User: The target is a DUF5069 domain-containing protein from a Verrucomicrobiota bacterium: MSNEKVLALAPNLTRCAPRSVRSPLGPYGAIAARALDKCRAEIAGCAGPYHYNCPLDRAFFNFTKIDAAEFKTFVATGANDQEVADWAANKSRVRDARLILLWNLRFRFHPINLILEFDDWLHVRRNGRKARDRAERQI

The starting antibody Fv, numbered sequentially along each chain, is: VH: EVQLVESGGGLVQPGGSLRLSCAASGYFFRAIGTHWVRQAPGKGLEWVGYNTEFFDDQNYNEKFKGRFTISSDKSKNTAYLQMNSLRAEDTAVYYCSRQKYDKLYAYWGQGTLVTVSS VL: DIQMTQSPSSLSASVGDRVTITCRASQAIVNYLAWYQQKPGKAPKLLIYSASYLDTGVPSRFSGSGSGTDFTLTISSLQPEDFATYYCQEEYDGRLTFGQGTKVEIK

Predicted starting complex, target first:
């Protein structure tokens, strides 16, 4: 339906990694931008091994009380980052800026970040190598 | 690497209770959720439920609603399955399985046998 | 809820044979589908995740494919250690659904 817009925004997670856990999306200083990348990639059919609505993403959805399927439906309209951020802020049951800040700090300094950065690095290294190997052979 | 060890299985009377443990050794991610999966003798795999330490995120197979509770102790890297009102059909090997990243990877333990018999 | 049906329930094959196992979902799913191998008395072992990605250390003779409702595990040249029961597993919103299993036996 709105595949053209989503395709233009979706990262190809078969070859690259989503944004880091600490990448911001509107007022959310953690998780939400990464979840959005995986959501777009899932809609576009290029999620690779990455899992939308995994336990990490559910930390964001449980905090805001946003339904992950409803989030995906809105993203599928081709909304850009600002539109998604505004939509999430309006849908969220948590509006207190202090609570959002504390939530952000919890996840920006969470040990999982180092683990995910390493796993993302391995993913890109392995799949970037395969892409180069194929390009070299097509001569 | 990561090892998961289930314990706490054994023989229990119908109507009894039992608590299973799933302890992790080696490097382990506290944000990873724990699934419990069971297998009755000669049968297939059956999902029991799921719980996380940080996210207060849990789901259960409706078949076990009200009888089984999954919990965890962050300080011990251990997840638990509390089983109450046990029945003969609950006889199975119980496995824990823990998701390691934001991918569909899972670590599995070797299982612990629960026998419910008069 | 989604139901996963495997075919066949069992099969007999010889070493060297190409083996294909299918898993059908009751409605279209995303590619959060895994394949497991289980030998008697052992825990399930992950082979394939996200429909087509091999877990580390899994031999390349195993492959996974499919989308929507139909998913396939293929063993290109069956080896003696591959005689086991195979399960597909779907994940949605933290909920797991297993197929009933496919037993691969020596002919």
């Amino acid at each position: 339906m709105s595949n053209e817009k989503v395709l233009a925004l979706a990262p190809n997670l078969t070859r690259c990694a989503p944004r880091s856990v600490r990448s911001p999306l509107g007022p959310y200083g953690a998780i939400a931008a990464r979840a959005l990348d995986k959501c777009r990639a899932e809609i576009a059919g290029c999620a690779g091994p990455y899992h939308y609505n995994c336990p990490l993403d559910r930390a964001f959805f449980n905090f805001t009380k946003i339904d992950a399927a409803e989030f995906k439906t809105f993203v599928a309209t081709g909304a850009n980052d600002q539109e998604v951020a505004d939509w999430a802020a309006n849908k969220s049951r948590v509006r207190d800026a202090r609570l959002i800040l504390l939530w952000n700090l919890r996840f920006r300094f969470h040990p999982i970040n180092l683990i995910l950065e390493f796993d993302d690095w391995l993913h890109v290294r392995r799949n970037g190598r395969k892409a180069r190997d194929r390009a070299e052979r097509q001569i | 690497e990561v090892q998961l060890v289930e314990s706490g299985g054994g023989l229990v009377q119908p109507g009894g209770s039992l608590r299973l443990s799933c302890a992790a050794s080696g490097y382990f991610f506290r944000a990873i959720g724990t699934h419990w999966v069971r297998q009755a003798p000669g049968k297939g795999l059956e999902w029991v439920g799921y719980n996380t330490e940080f996210f207060d995120d849990q789901n259960y197979n409706e078949k076990f609603k009200g009888r089984f509770t999954i919990s965890s102790d962050k300080s011990k890297n251990t997840a638990y399955l509390q089983m109450n009102s046990l029945r003969a059909e609950d006889t199975a090997v119980y496995y824990c399985s823990r998701q390691k990243y934001d991918k569909l990877y899972a670590y599995w333990g070797q299982g612990t046998l629960v026998t419910v018999s008069s | 809820d989604i139901q996963m049906t495997q075919s066949p329930s069992s099969l007999s094959a010889s070493v060297g044979d190409r083996v294909t196992i299918t898993c059908r979902a009751s409605q279209a799913i995303v590619n959060y589908l895994a394949w497991y191998q289980q030998k008697p008395g052992k825990a399930p072992k992950l082979l394939i995740y996200s429909a087509s990605y091999l877990d580390t250390g899994v031999p390349s003779r195993f492959s996974g494919s499919g989308s929507g409702t139909d998913f396939t595990l293929t063993i290109s040249s069956l080896q003696p250690e591959d005689f086991a029961t195979y399960y597909c597993q779907e994940e949605y919103d933290g909920r797991l659904t297993f197929g009933q299993g496919t037993k691969v036996e020596i002919k």

Model: Every structure and binding outcome discussed here is a computational prediction, not a measurement.

User: Does the variant with heavy-chain Y27M and F29M hold the target more tightly?

Model: Seemingly not; its predicted grip stays similar. Heavy-chain position 27 makes no stable contact either way. Heavy-chain F29 only grazes target I115, whereas methionine rests against target I112 and I115, and heavy-chain I32 also reaches I112. This extra hydrophobic contact brings no clear benefit, so the starting design remains the template.

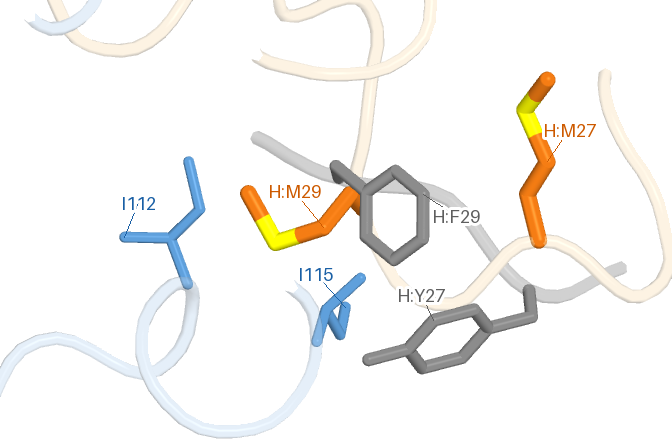
Heavy-chain F29M and Y27M with target I112 and I115, showing old side chains in gray, new ones in orange and target residues in blue. Here and below, any dashes link polar atoms that lie close in one sampled model; the text counts only contacts that most of the models share.

User: Does the antibody bind better with heavy-chain F54R and light-chain Y32M?

Model: No, predicted binding is far worse. In the template, heavy-chain F54 lies against target H110 and makes a backbone hydrogen bond to target R106. Light-chain Y32 hydrogen-bonds to target E42 and the Y52 backbone while touching target H51. The variant cannot be placed reliably, so its contacts are unknown. Losing two interface rings may be the cause.

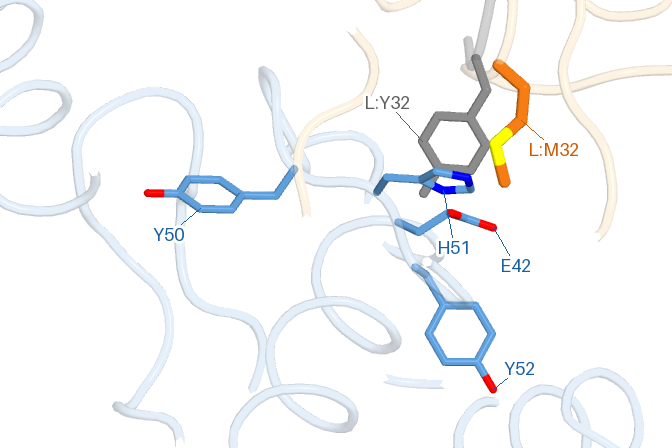
Light-chain Y32M with target E42, Y50, H51 and Y52.

User: Should I prioritize light-chain Y53L with G94I?

Model: No, deprioritize the pair; predicted binding falls sharply. Light-chain Y53 covers target G48 and P49, and light-chain G94 brushes target R58. The variant has no trustworthy pose to compare. Leucine may fit that loop less well than a flat ring, or isoleucine may restrict a backbone that needs glycine's freedom.

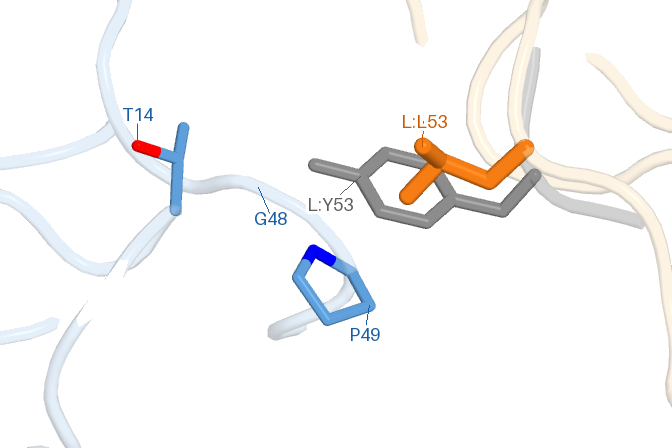
Light-chain Y53L, overlaid on the template's pose, with target T14, G48 and P49.

User: How do light-chain V30K and G94S affect the bound state?

Model: The modelled bound state is greatly destabilised. Light-chain V30 sits against target E42, so lysine might seem a natural partner, while serine adds little bulk near target R58. Yet no dependable pose emerges, leaving the loss unexplained by contacts.

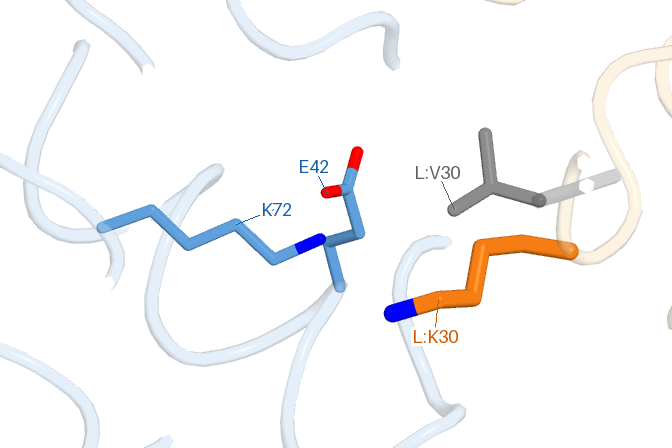
Light-chain V30K, overlaid on the template's pose, with target E42 and K72.

User: Do heavy-chain Y101P and light-chain Y32H tighten the grip?

Model: Seemingly yes; the predicted grip tightens, and this becomes the template. Heavy-chain Y101 lies across target I115, L116 and D119; proline instead meets target I112 and forms a backbone-to-backbone hydrogen bond with target L56. Its rigidity may steady the loop.

Light-chain H32 gives up the bond to target Y52 but, as another polar ring, keeps the target E42 hydrogen bond and H51 contact. Light-chain N31 gains a bond to the target G48 backbone, while heavy-chain K103 loses its salt bridge to target D119. Neither mutation can be credited alone.

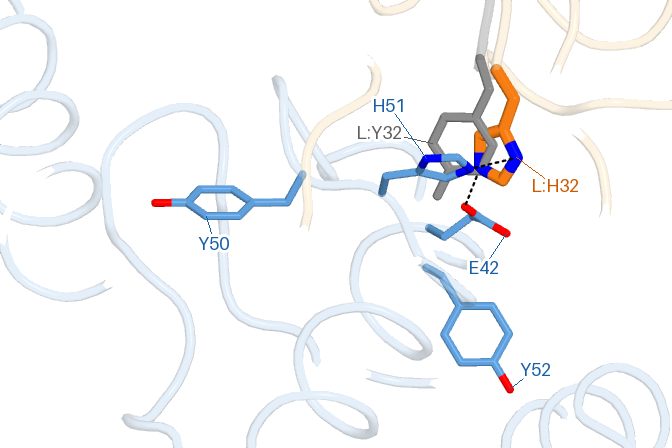
Light-chain Y32H with target E42, Y50, H51 and Y52.

User: Is binding better with heavy-chain K103G and light-chain V30R?

Model: No, it is predicted to be worse. Glycine removes the heavy-chain side chain that lies along target P49 and Y50. Light-chain R30 forms a salt bridge with target E42, but approaches the positively charged target K72, and light-chain H32 loses its own E42 bond. The new charge pair may not repay those costs.

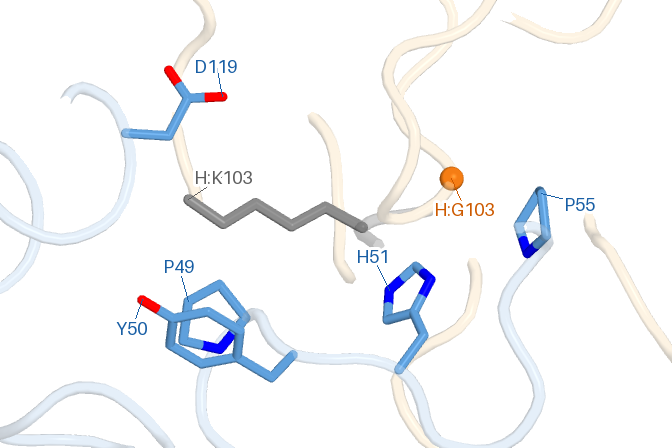
Heavy-chain K103G with target P49, Y50, H51, P55 and D119.

User: Should heavy-chain K100Q with light-chain G94A be a priority?

Model: No; expected binding falls. Heavy-chain K100 forms a salt bridge with target D119, which neutral glutamine cannot replace. Light-chain A94, like glycine, hardly reaches target R58, and two nearby interactions disappear: light-chain E91's salt bridge to R58 and light-chain D93's hydrogen bond to target N53. Either mutation could be responsible.

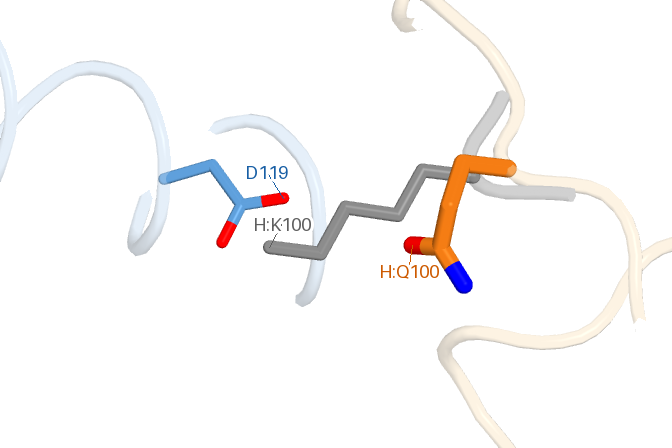
Heavy-chain K100Q with target D119.

User: How would you characterise the impact of heavy-chain K100S and light-chain Y53I?

Model: The computed bound state is destabilised. Serine also forfeits the salt bridge to target D119. Isoleucine only skims target G48, where tyrosine covers both G48 and P49, and light-chain S50 loses its bond to the target P49 backbone. Heavy-chain D102 and L104 gain contacts with target Y50 and P49 respectively, apparently too little to compensate.

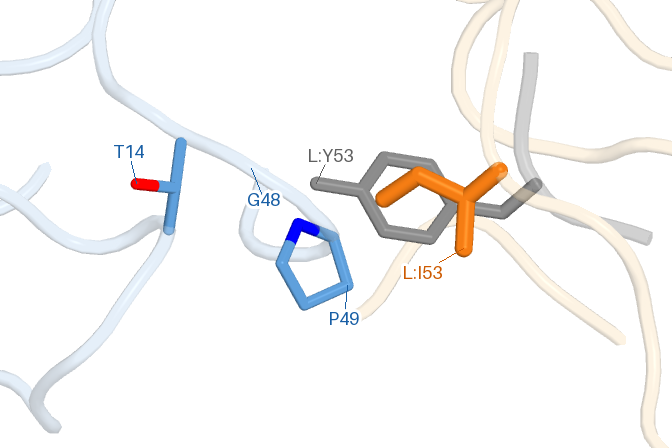
Light-chain Y53I with target T14, G48 and P49.

User: Does the variant with heavy-chain D102S and light-chain Y53F hold on more tightly?

Model: Seemingly not; its predicted grip stays similar, and the template is unchanged. Phenylalanine preserves the contact with target G48 and P49, suggesting that the ring matters more than the hydroxyl. Serine loses heavy-chain D102's salt bridges to target R34 and K38 and its backbone bond with target H51. Heavy-chain P101's bond to target L56 goes too. The contacts do not explain why this costs so little.

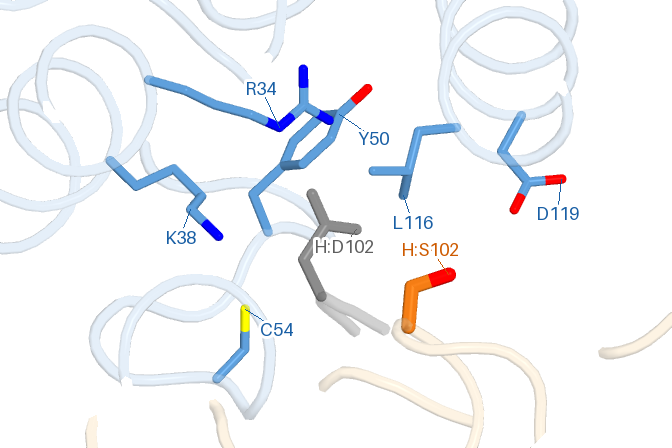
Heavy-chain D102S with target R34, K38, Y50, C54 and D119.

User: Does it bind better with heavy-chain L104T and light-chain S50Y?

Model: No, far worse in the prediction. Threonine touches target H51, as leucine does. The light-chain tyrosine bonds to the backbone of target Y50 and H51, replacing serine's bond to target P49. Meanwhile, light-chain N31 and Y53 lose their hold on target G48 and P49 respectively, and heavy-chain P101 loses its bond to target L56. The bulky ring may displace its neighbours, though this step does not isolate it.

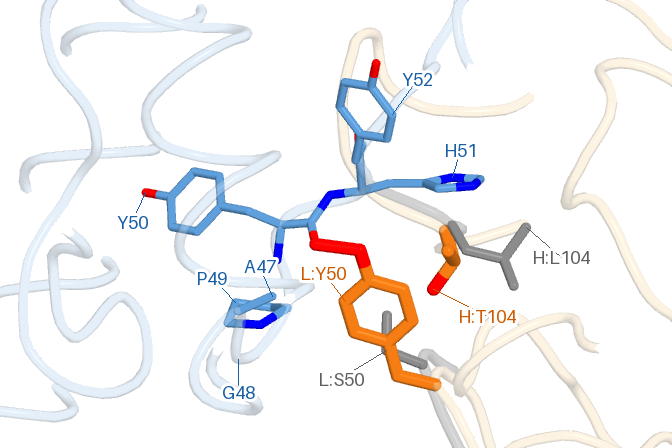
Light-chain S50Y and heavy-chain L104T with target residues A47 through Y52.

User: Should I prioritize heavy-chain P101L with light-chain D93P?

Model: No; predicted binding drops steeply. Leucine contacts target P55, L56, I112 and L116 but lacks the L56 backbone bond. The light-chain proline nestles against target H51, N53 and C54 without aspartate's hydrogen bond to N53. Hydrogen bonds to target R106 and G48 also vanish. Broader packing seems a poor exchange for these directional interactions.

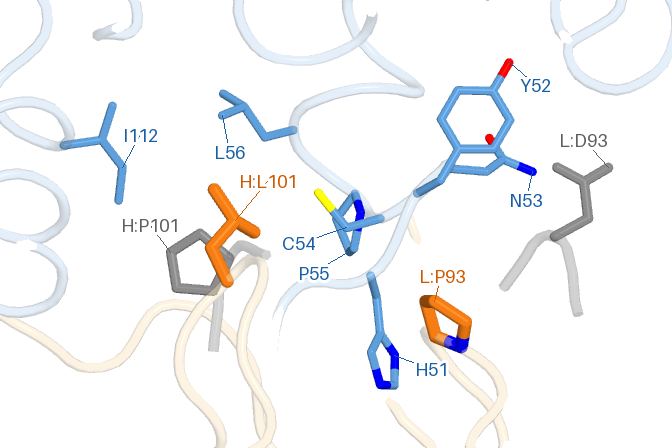
Heavy-chain P101L and light-chain D93P with target H51 through L56 and I112.

User: What do heavy-chain L104R and light-chain G94P do to the bound state?

Model: It is predicted to be strongly destabilised. Arginine retains leucine's contact with target H51 but brings positive charge near target R58, probably causing repulsion. Proline presses closer to R58 than glycine does, while light-chain N31, S50 and Y53 all lose interactions with target G48 or P49.

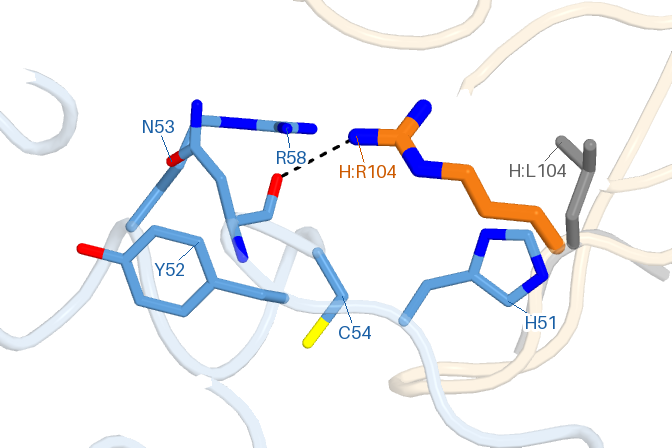
Heavy-chain L104R with target H51, Y52, N53, C54 and R58.

User: Do heavy-chain K103I and L104M give a tighter hold?

Model: Seemingly yes; the modelled hold is tighter, and both join the template. Isoleucine contacts target Y50 and D119, where lysine contacts target P49 and Y50. Methionine stays against target H51, and heavy-chain P101 gains contact with target I115. The lysine already lacks its salt bridge, so a hydrophobic replacement may suit its packing role, although methionine could equally contribute.

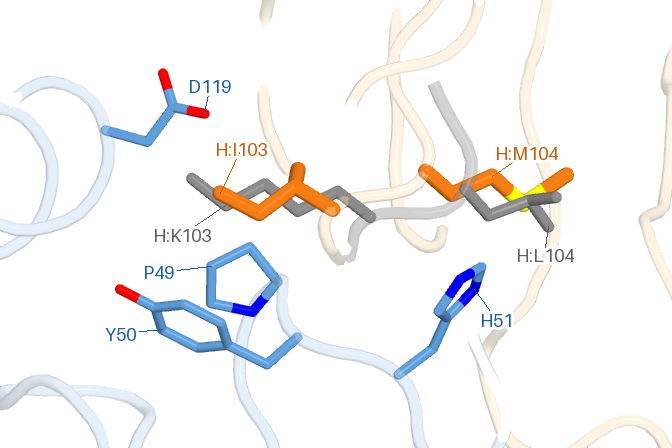
Heavy-chain K103I and L104M with target P49, Y50, H51 and D119.

User: Is binding better with heavy-chain G33T and F54E?

Model: Yes, it is predicted to be better, and the template takes both. Threonine lightly touches target P55, where glycine has no lasting contact. Glutamate keeps the backbone bond to target R106 and gives up phenylalanine's packing with target F107 and I112, but adds a hydrogen bond to target H110. Heavy-chain I32 and Q99 gain contacts with target I112 and P55 respectively. The benefit may come from the new bond, this repacking or both.

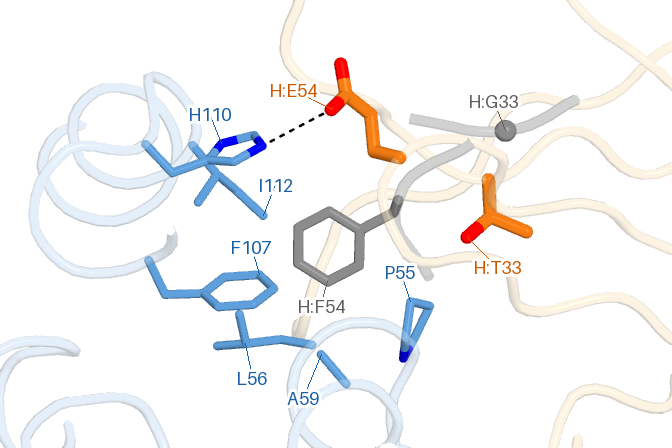
Heavy-chain F54E and G33T with target P55, F107, H110 and I112.

User: Should I prioritize light-chain E91P with G94P?

Model: No, deprioritize it; expected binding falls. Light-chain E91 hydrogen-bonds to target H51, which proline's side chain cannot do. Light-chain P94 remains marginal at target R58, and light-chain D93 loses its bond to target N53. The prolines may also distort this loop.

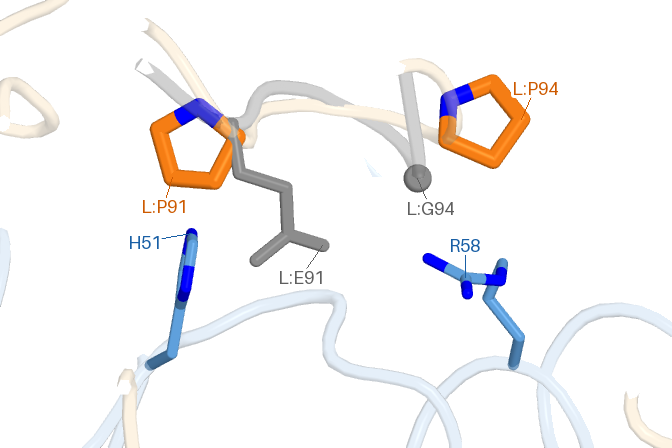
Light-chain E91P and G94P with target H51 and R58.

User: Which design comes out best overall?

Model: It carries heavy-chain G33T, F54E, Y101P, K103I and L104M with light-chain Y32H. Its interface is confidently modelled, and its predicted binding is far better than the starting design's: VH: EVQLVESGGGLVQPGGSLRLSCAASGYFFRAITTHWVRQAPGKGLEWVGYNTEEFDDQNYNEKFKGRFTISSDKSKNTAYLQMNSLRAEDTAVYYCSRQKPDIMYAYWGQGTLVTVSS VL: DIQMTQSPSSLSASVGDRVTITCRASQAIVNHLAWYQQKPGKAPKLLIYSASYLDTGVPSRFSGSGSGTDFTLTISSLQPEDFATYYCQEEYDGRLTFGQGTKVEIK

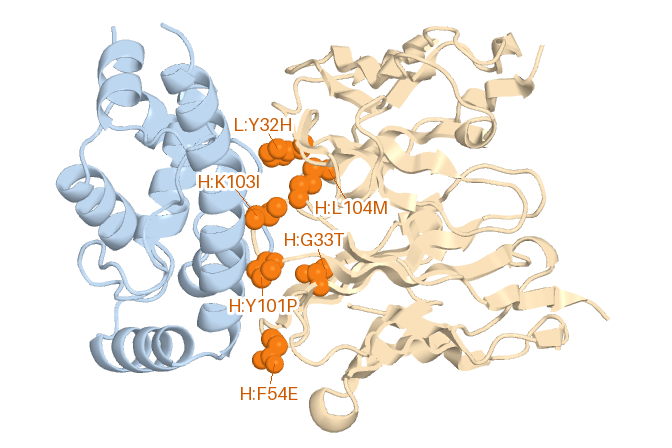
The whole final complex, with the target pale blue, the binder pale orange and side chains that differ from the start as orange spheres.

User: What does this target want from a binder?

Model: Mutations come in pairs here, so individual preferences are inferences. On the heavy chain, the predictions favor positive K100 against target D119, proline at 101 beside target L56 and I112, and hydrophobic residues at 103 and 104 near target Y50 and H51. They also favor a hydrogen-bonding glutamate at heavy-chain 54 facing target H110.

Heavy-chain F55 covers a hydrophobic patch including target P55 and F107, while heavy-chain R30 and D57 pair with target D119 and R58 respectively, though no step tests them. Heavy-chain D102 bridges to target R34 and K38 yet appears replaceable by serine.

On the light chain, the predictions favor a polar ring at 32 for target E42, small S50 and an aromatic residue at 53 along target G48 and P49, and hydrogen bonds from E91 and D93 to target H51 and N53.

They disfavor positive charge at light-chain 30 or heavy-chain 54 and 104, and trading hydrogen bonds for bulk. They also favor keeping light-chain G94, since every variant replacing it fares worse.